# Reshaping a minibinder's interface with a SUKH-4 immunity protein

The target was a SUKH-4 immunity protein from Streptosporangiaceae: MSPPDIAHHRGLVARWMRDPACVTWCSALDVAQAARCFGADPGAGVPMTFTDAEFEHYDEGRECVVIGSLDGWTLAIEPNGGEARSSGVLAALSRGGRALSLYWNGPVHVELNYAVQGRFVAEVPRSPVADWPAAIRDVVAPHLSGMTFPPDDRWRTDAFTLAARLSGTQLTDRWLETEHLRFVI

The starting design was a 65-residue minibinder: MSPEESERIAAEAQRLVDRDTEEGFKEVFAIVKALRAAGEKAIAAKVFHLLLNGVQASRDRKRRQ

Predicted complex (target, then binder):
């Protein structure tokens, strides 16, 4: 029997997150500041939904990031991208607070990255929690109830749920159906 | 556009995706482009998601073979 937030994220992933992407939660930066960390012009944002940005990638080959506010945090999604996997980029996104990125490309290439106060802390590929670096394992330990990070697609669902618990946010269908600012990278 | 027409388009797109062929996938992508050009954003997004799901299901089937 799955906890409600795990069930929520399983549904969200199935409806929206089949294609590769990188999702980043930033605690302290606003949309413009996050855009700059991605190397974008913060004044050049264009209103766009995540799905329209995904479509642009397939139709035009556009590399971009969609950034908006979520429950007091800033959320960035890179359709078919992964700039926030970079230790330098994620560290910059963590300035003044924390940043967590979740990247996937297929069921096996999944990783969770964590940075705090301008410092990259850990990269965690899809693996059992017991194998995670101690630095991130200690941070996440209070939030692991009901999650096992199994060696299948549920690892990613657990990672989404973990990010939600760490940030106190919940990504929703409504957020994904809403226009946010798309920045070309 | 009417809810009935949207459902018919989605059903046809699903049928094309279920063929699991490059031709079917290309036809669905063309439907998405036409819907976007016509300003039909909601059904365009729905059909695009059907396409992405179908392509992923096709990849999953090929890995098992």
């Amino acid at each position: 029997m799955s906890p409600p937030d795990i069930a929520h994220h399983r549904g969200l992933v199935a409806r929206w997150m089949r294609d590769p992407a990188c999702v980043t939660w930033c605690s302290a930066l606003d949309v413009a500041q996050a855009a700059r960390c991605f190397g974008a012009d913060p004044g050049a944002g264009v209103p766009m939904t995540f799905t329209d940005a995904e479509f642009e990638h397939y139709d035009e080959g556009r590399e971009c990031v969609v950034i908006g506010s979520l429950d007091g945090w800033t959320l960035a999604i890179e359709p078919n991208g992964g700039e926030a996997r970079s230790s330098g980029v994620l560290a910059a996104l963590s300035r003044g607070g924390r940043a967590l990125s979740l990247y996937w490309n297929g069921p096996v290439h999944v990783e969770l990255n964590y940075a705090v106060q301008g410092r990259f802390v850990a990269e965690v590929p899809r693996s059992p929690v017991a194998d995670w670096p101690a630095a991130i394992r200690d941070v996440v330990a209070p939030h692991l109830s009901g999650m096992t990070f199994p060696p299948d697609d549920r690892w990613r669902t657990d990672a989404f749920t973990l990010a939600a618990r760490l940030s106190g946010t919940q990504l929703t269908d409504r957020w994904l159906e809403t226009e946010h600012l798309r920045f070309v990278i | 556009m009417s809810p009935e027409e949207s459902e018919r388009i989605a059903a046809e797109a699903q049928r094309l995706v279920d063929r699991d062929t490059e031709e079917g996938f290309k036809e669905v992508f063309a439907i998405v482009k036409a819907l976007r050009a016509a300003g039909e954003k909601a059904i365009a997004a729905k059909v695009f998601h059907l396409l992405l799901n179908g392509v992923q299901a096709s990849r999953d089937r090929k890995r098992r073979q």

The site combined a helical patch of the target, where aromatic F55 and Y58 lay among T51 and acidic D52, E54 and D59, with a neighboring stretch bearing W16, R18 and D19. Binder helix 2 met the helical patch through F29, V32, K33 and R36. Binder helix 3 ran across both areas with K41, F48, H49, L52 and Q56, and its R63 reached the target's P107.

All structures and outcomes here are computed predictions, untested by experiment. Each step was made on the best design so far and compared with it.

## The middle of helix 3

The L52E mutation was predicted to compromise affinity severely. Binder L52 had rested against the target's D19 and Y58, and the variant could not be placed reliably on the target. Glutamate probably took away a nonpolar partner for the tyrosine ring while bringing negative charge next to an aspartate.

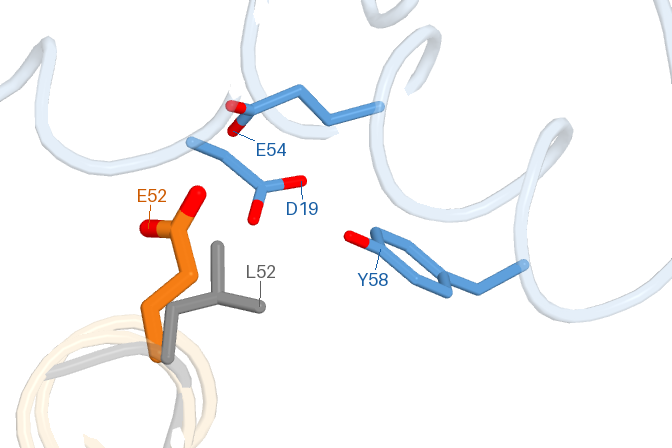
L52E laid onto the earlier design's pose near target D19, E54 and Y58, with the old side chain gray, the new one orange and target residues blue. Only one of the repeated predictions is pictured each time, with dashes for its possible hydrogen bonds; the text goes by what most predictions agree on, which may be fewer bonds.

In this binder, A45L, F48Q and L52V together sharply reduced modelled binding. A45 had only grazed the target's T51, but F48 had nestled among target T51, E54, F55 and Y58. No dependable binding arrangement emerged. Losing that ring while shortening binder L52 plausibly hollowed out the nonpolar center, although the step did not isolate any mutation.

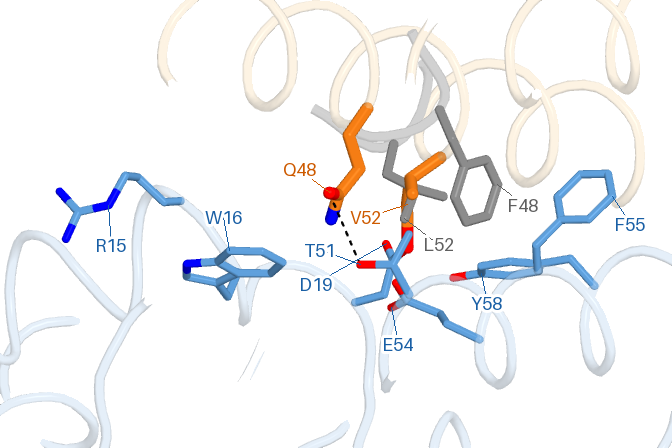
F48Q and L52V, with target residues including D19, T51, E54, F55 and Y58.

## Charged positions around the center

The predicted interaction between the target and the R59V variant was essentially unaffected. Binder R59, late in helix 3, had just brushed the target's D19. Valine made no lasting contact, while binder D60 gained a salt bridge to target R18. Either the arginine mattered little or the new bridge made up for it. The starting design was retained.

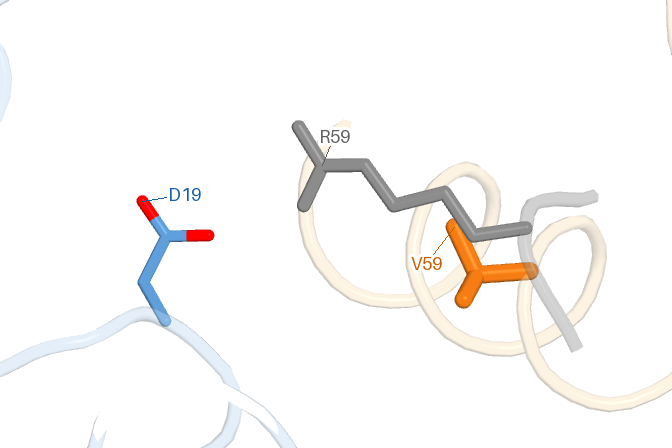
R59V beside target D19.

The K41N mutation compromised computed affinity. At the start of binder helix 3, K41 had formed a salt bridge with the target's D52, and without it the binder's placement became uncertain. Asparagine is shorter and uncharged, so it presumably could not supply the same attraction.

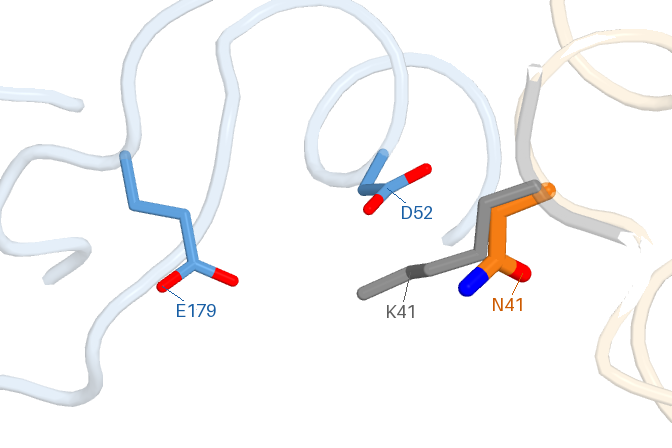
K41N with target D52 and E179.

Combining R36N, F48L and N53E greatly reduced predicted binding. Binder R36 had paired with the target's D52 and leaned on its F55, whereas binder N53 had scarcely reached target A14 and R18. The variant had no trustworthy pose. Removing a salt bridge and the central F48 ring together offered a likely explanation, and the effect of N53E could not be separated out.

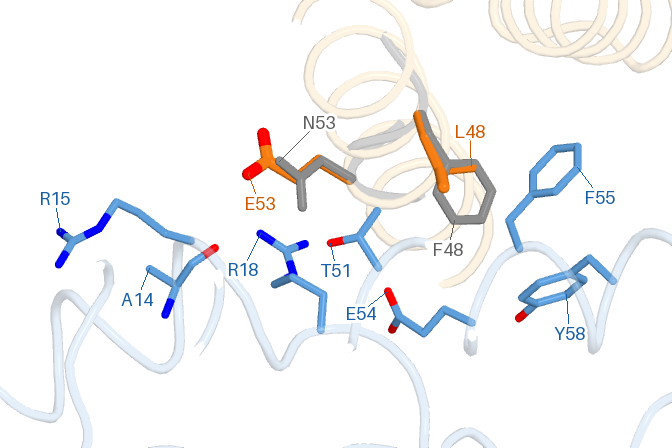
F48L and N53E laid onto the earlier design's pose, with target residues including R18, E54, F55 and Y58.

The modelled interaction suffered in the variant carrying R36M, R59L and D60L. Binder R59 and D60 had made little or no target contact, so suspicion fell on R36: methionine could offer nonpolar surface to target F55, but no charge for target D52. With the mutations combined and the complex unresolved, this remained an inference. The starting design was still the best so far.

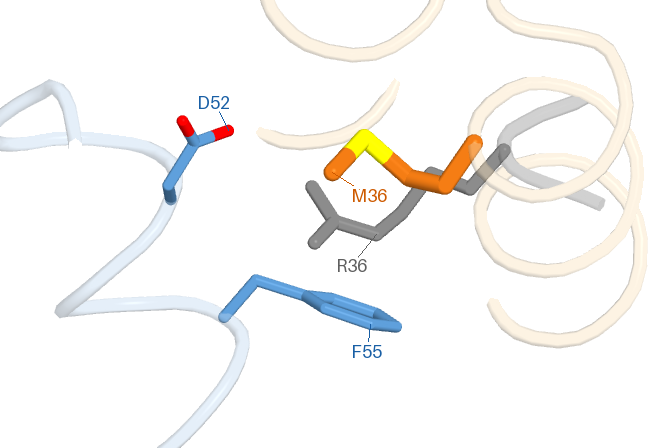
R36M with target D52 and F55.

## Helix 3 and the target's loops

The N53D mutation boosted predicted affinity and was carried forward. Where asparagine had only skimmed the target's A14 and R18, aspartate lay against R18 and formed a salt bridge with it. Binder K33 also settled against target D59. The gain probably came from placing a complementary charge beside the arginine with almost no change in side-chain size.

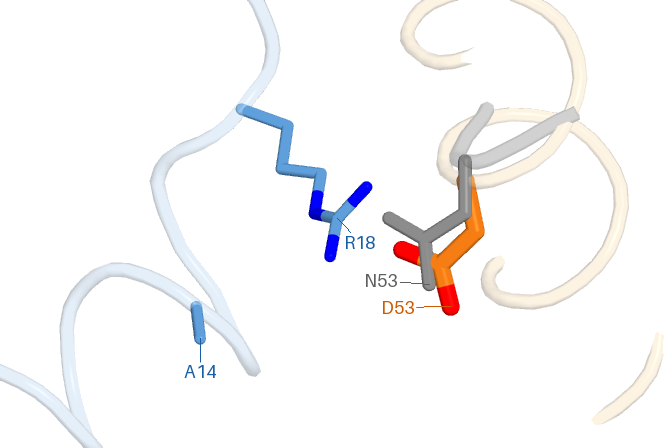
N53D with target A14 and R18.

In this binder, D60Y boosted modelled binding further and joined N53D in the best design so far. The aspartate had lacked a consistent partner, but tyrosine lay against the target's loop residue P107. Aromatic rings pack well on proline, which may explain the benefit. Binder Q56 and R59 also gained hydrogen bonds to target D19 and N105, respectively. In exchange, R59 lost a salt bridge to target D19, and binder K33 and H49 eased away from target D59 and T51.

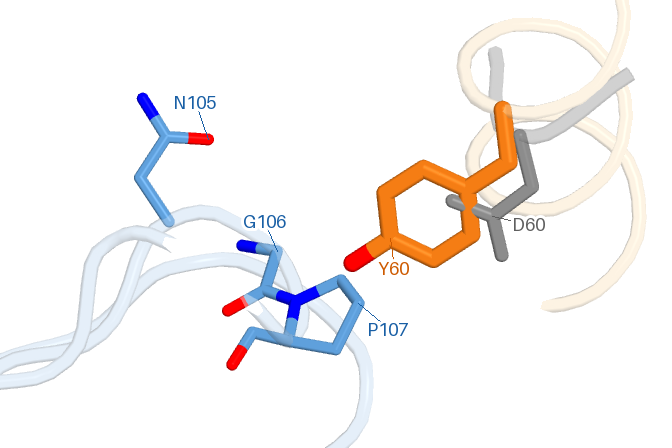
D60Y with target N105, G106 and P107, the old binder laid onto the new pose.

## From the target's helical patch to R18 and D19

The predicted interaction between the target and the F29I variant suffered badly. On binder helix 2, F29 had covered the target's F55, Y58 and D59. Isoleucine kept the aromatic partners but no longer reached D59, and binder R59 lost its hydrogen bond to target N105. Reduced coverage may have hurt, but binder K33, R36 and R59 all gained other contacts, so the size of the drop was not well explained.

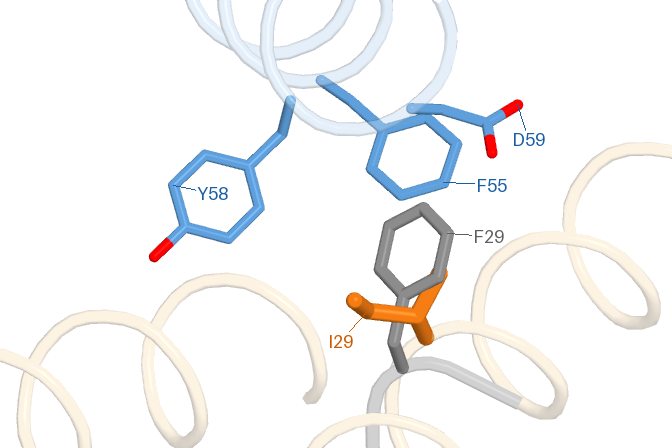
F29I with target F55, Y58 and D59.

The A45E mutation strongly compromised computed affinity. Alanine had made no persistent contact in this design, while glutamate pressed against the target's T51. An added contact can still be costly: this one probably brought negative charge too near a target helix already carrying D52 and E54.

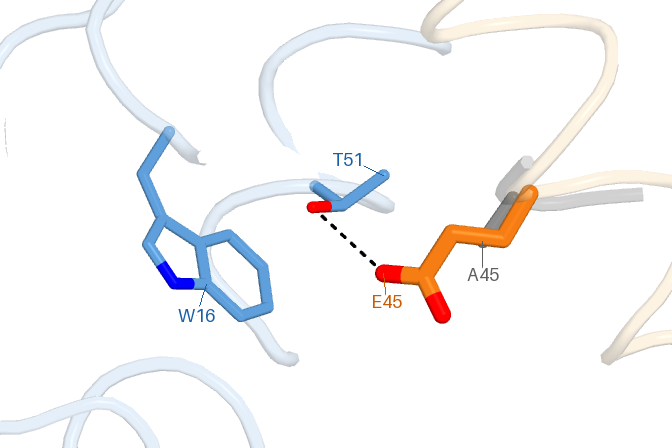
A45E with target W16 and T51.

In this binder, H49E reduced predicted binding by a wide margin. Histidine had lightly touched the target's W16, R18 and T51, and with glutamate no convincing complex formed. Despite the nearby arginine, the spot seemed ill suited to a carboxylate, perhaps because the charge would have to shed water beside the tryptophan.

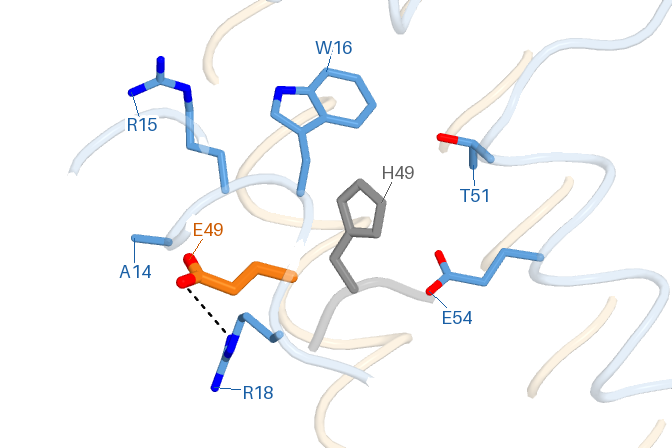
H49E with target residues including W16, R18, T51 and E54.

The modelled interaction with the Q56K variant suffered heavily. Binder Q56 had lain against the target's R18 and D19 and hydrogen-bonded to the latter. Lysine kept only the R18 contact and came close to target R156, while binder R59 lost its bond to target N105. Lost hydrogen bonds and repulsion between positive charges were both plausible causes.

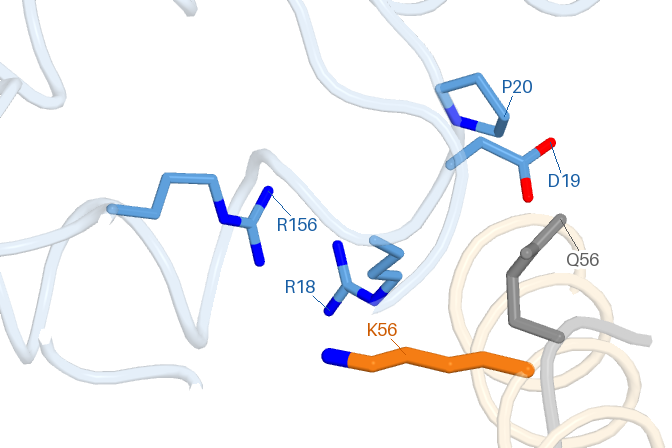
Q56K with target R18, D19, P20 and R156.

The F29I, A45Q and H49F mutations together greatly boosted predicted affinity, and all were carried forward. F49 packed against the target's W16, R18 and T51, which histidine had merely brushed. Q45 grazed target W16, and I29 again held target F55 and Y58 without reaching D59. Binder K33 and R36 drew in against target D59 and D52, respectively, while the hydrogen bond from binder R59 to target N105 disappeared.

Because F29I alone had fared so poorly, the gain probably depended on one or both of its companions. A nonpolar ring beside the target's tryptophan was the most appealing explanation, but neither H49F nor A45Q was tried alone.

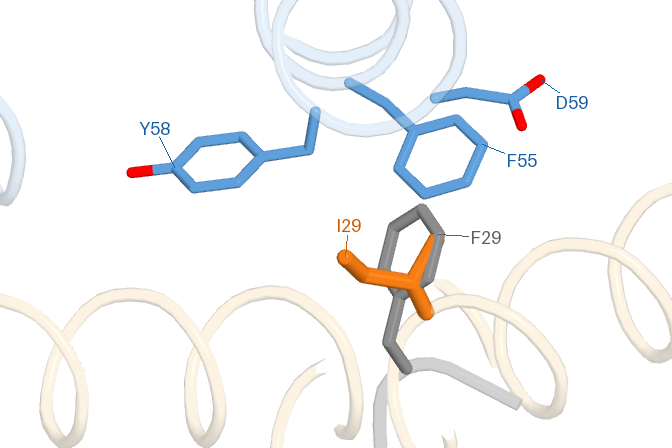
F29I beside target F55, Y58 and D59.

In this updated binder, Q56K again sharply reduced computed binding. Glutamine's hydrogen bond to the target's D19 gave way to a faint contact between lysine and target R18, and a new salt bridge from binder R59 to target D19 did not compensate. No close approach to target R156 appeared this time, making the lost hydrogen bond the likelier common cause.

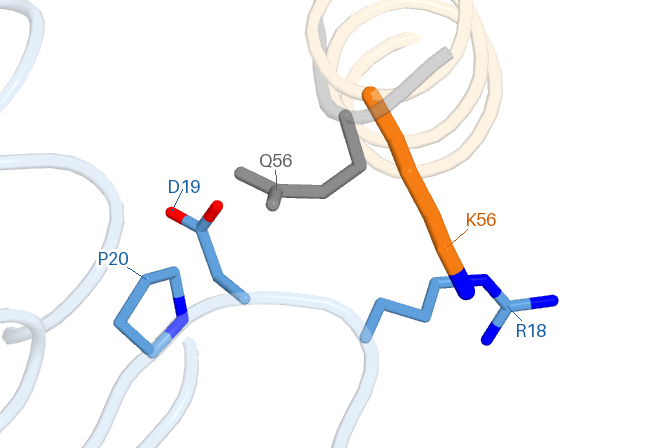
Q56K with target R18, D19 and P20.

## The nonpolar center and its flanks

The predicted interaction suffered greatly when R36K, F48Y and Q56D were combined. K36 preserved the salt bridge to target D52 and the contact with target F55. Y48 kept the phenylalanine's partners and added a hydrogen bond to target E54. D56, however, lost hold of target D19, which paired with binder R59 instead. A shorter, acidic side chain would be a poor partner for that aspartate, consistent with the earlier losses at position 56, though the other mutations may have contributed.

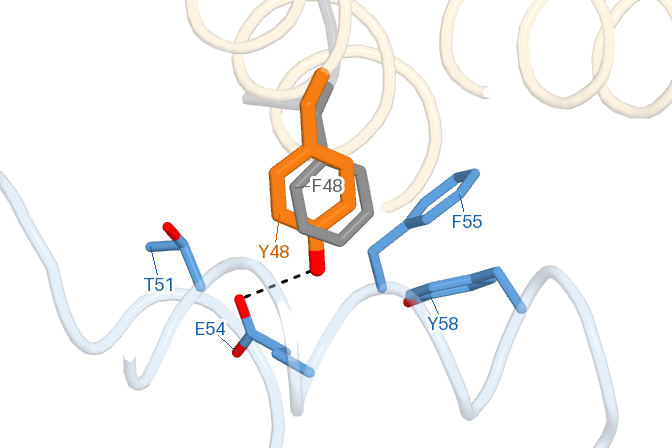
F48Y with target T51, E54, F55 and Y58.

The L52N mutation severely compromised modelled affinity. Binder L52 had been tucked against the target's R18, D19 and Y58, and the variant found no reliable seat. Asparagine is neutral and close to leucine in size, so this step and L52E together suggested that the position needed nonpolar surface, beyond simply avoiding negative charge.

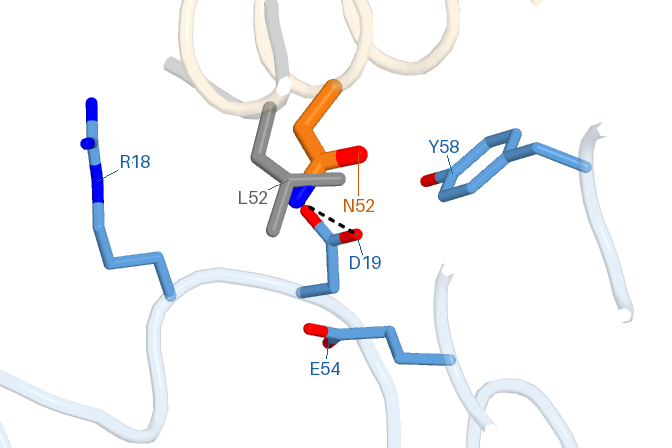
L52N with target R18, D19, E54 and Y58.

In this binder, F48I, D53W and R63W together steeply reduced predicted binding. I48 retained the target's T51 and F55 but lost its E54 and Y58. W53 lay on target R18 without a salt bridge, and W63 gave up a slight contact with target P107. Binder R36 also lost its bridge to target D52, and binder K33 its packing on target D59. New contacts from binder L51 and L52 to the helical patch apparently could not offset these losses, which could not be assigned to a single mutation.

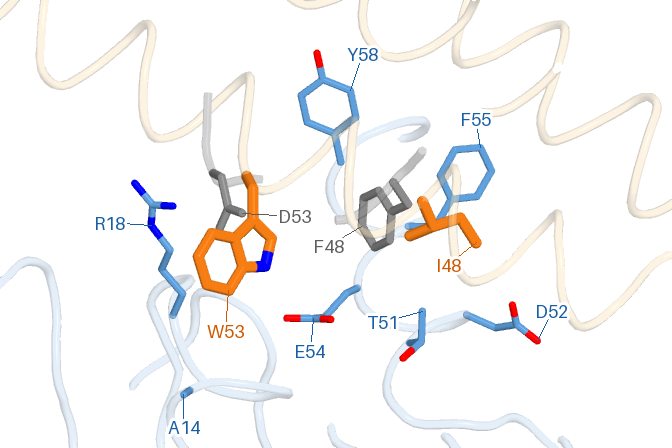
F48I and D53W with target residues including R18, D52, E54, F55 and Y58.

## The whole interface

The best design overall carried F29I, A45Q, H49F, N53D and D60Y. Its interface was modelled with confidence, and it was predicted to bind far better than the start.

Its sequence was: MSPEESERIAAEAQRLVDRDTEEGFKEVIAIVKALRAAGEKAIAQKVFFLLLDGVQASRYRKRRQ

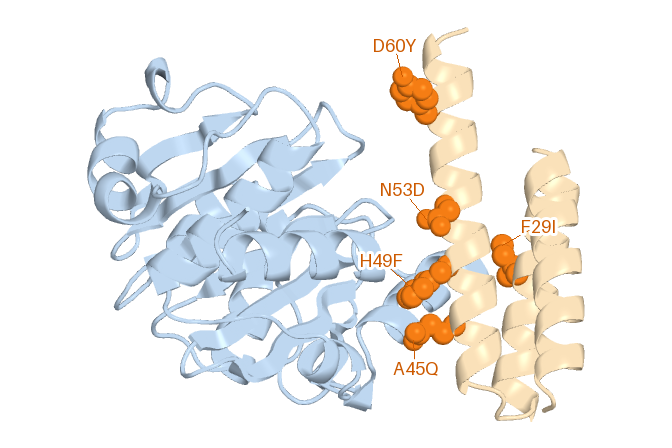
The whole final complex, with the target pale blue, the binder pale orange and side chains that differ from the start as orange spheres.

The predictions favored a nonpolar center: binder F48 and L52 against the target's helical patch and adjoining loop, with F49, as part of a combination, beside target W16. On helix 2, binder V32 and a hydrophobic residue at position 29 covered target F55, although isoleucine there succeeded only alongside Q45 and F49.

Around that center, they favored matched polar partners: binder K33 and R36 for target D59 and D52, binder D53 for target R18, and a neutral binder Q56 hydrogen-bonded to target D19. Lysine at binder position 41 and tyrosine at 60 were also preferred when tested, though neither was among the final design's main contacts.

The changes to avoid in the binder, by these predictions, were polar residues at 52, glutamate at 45 or 49, and lysine at 56. Every combination that replaced F48 or R36 also fared worse, including the one with aspartate at 56.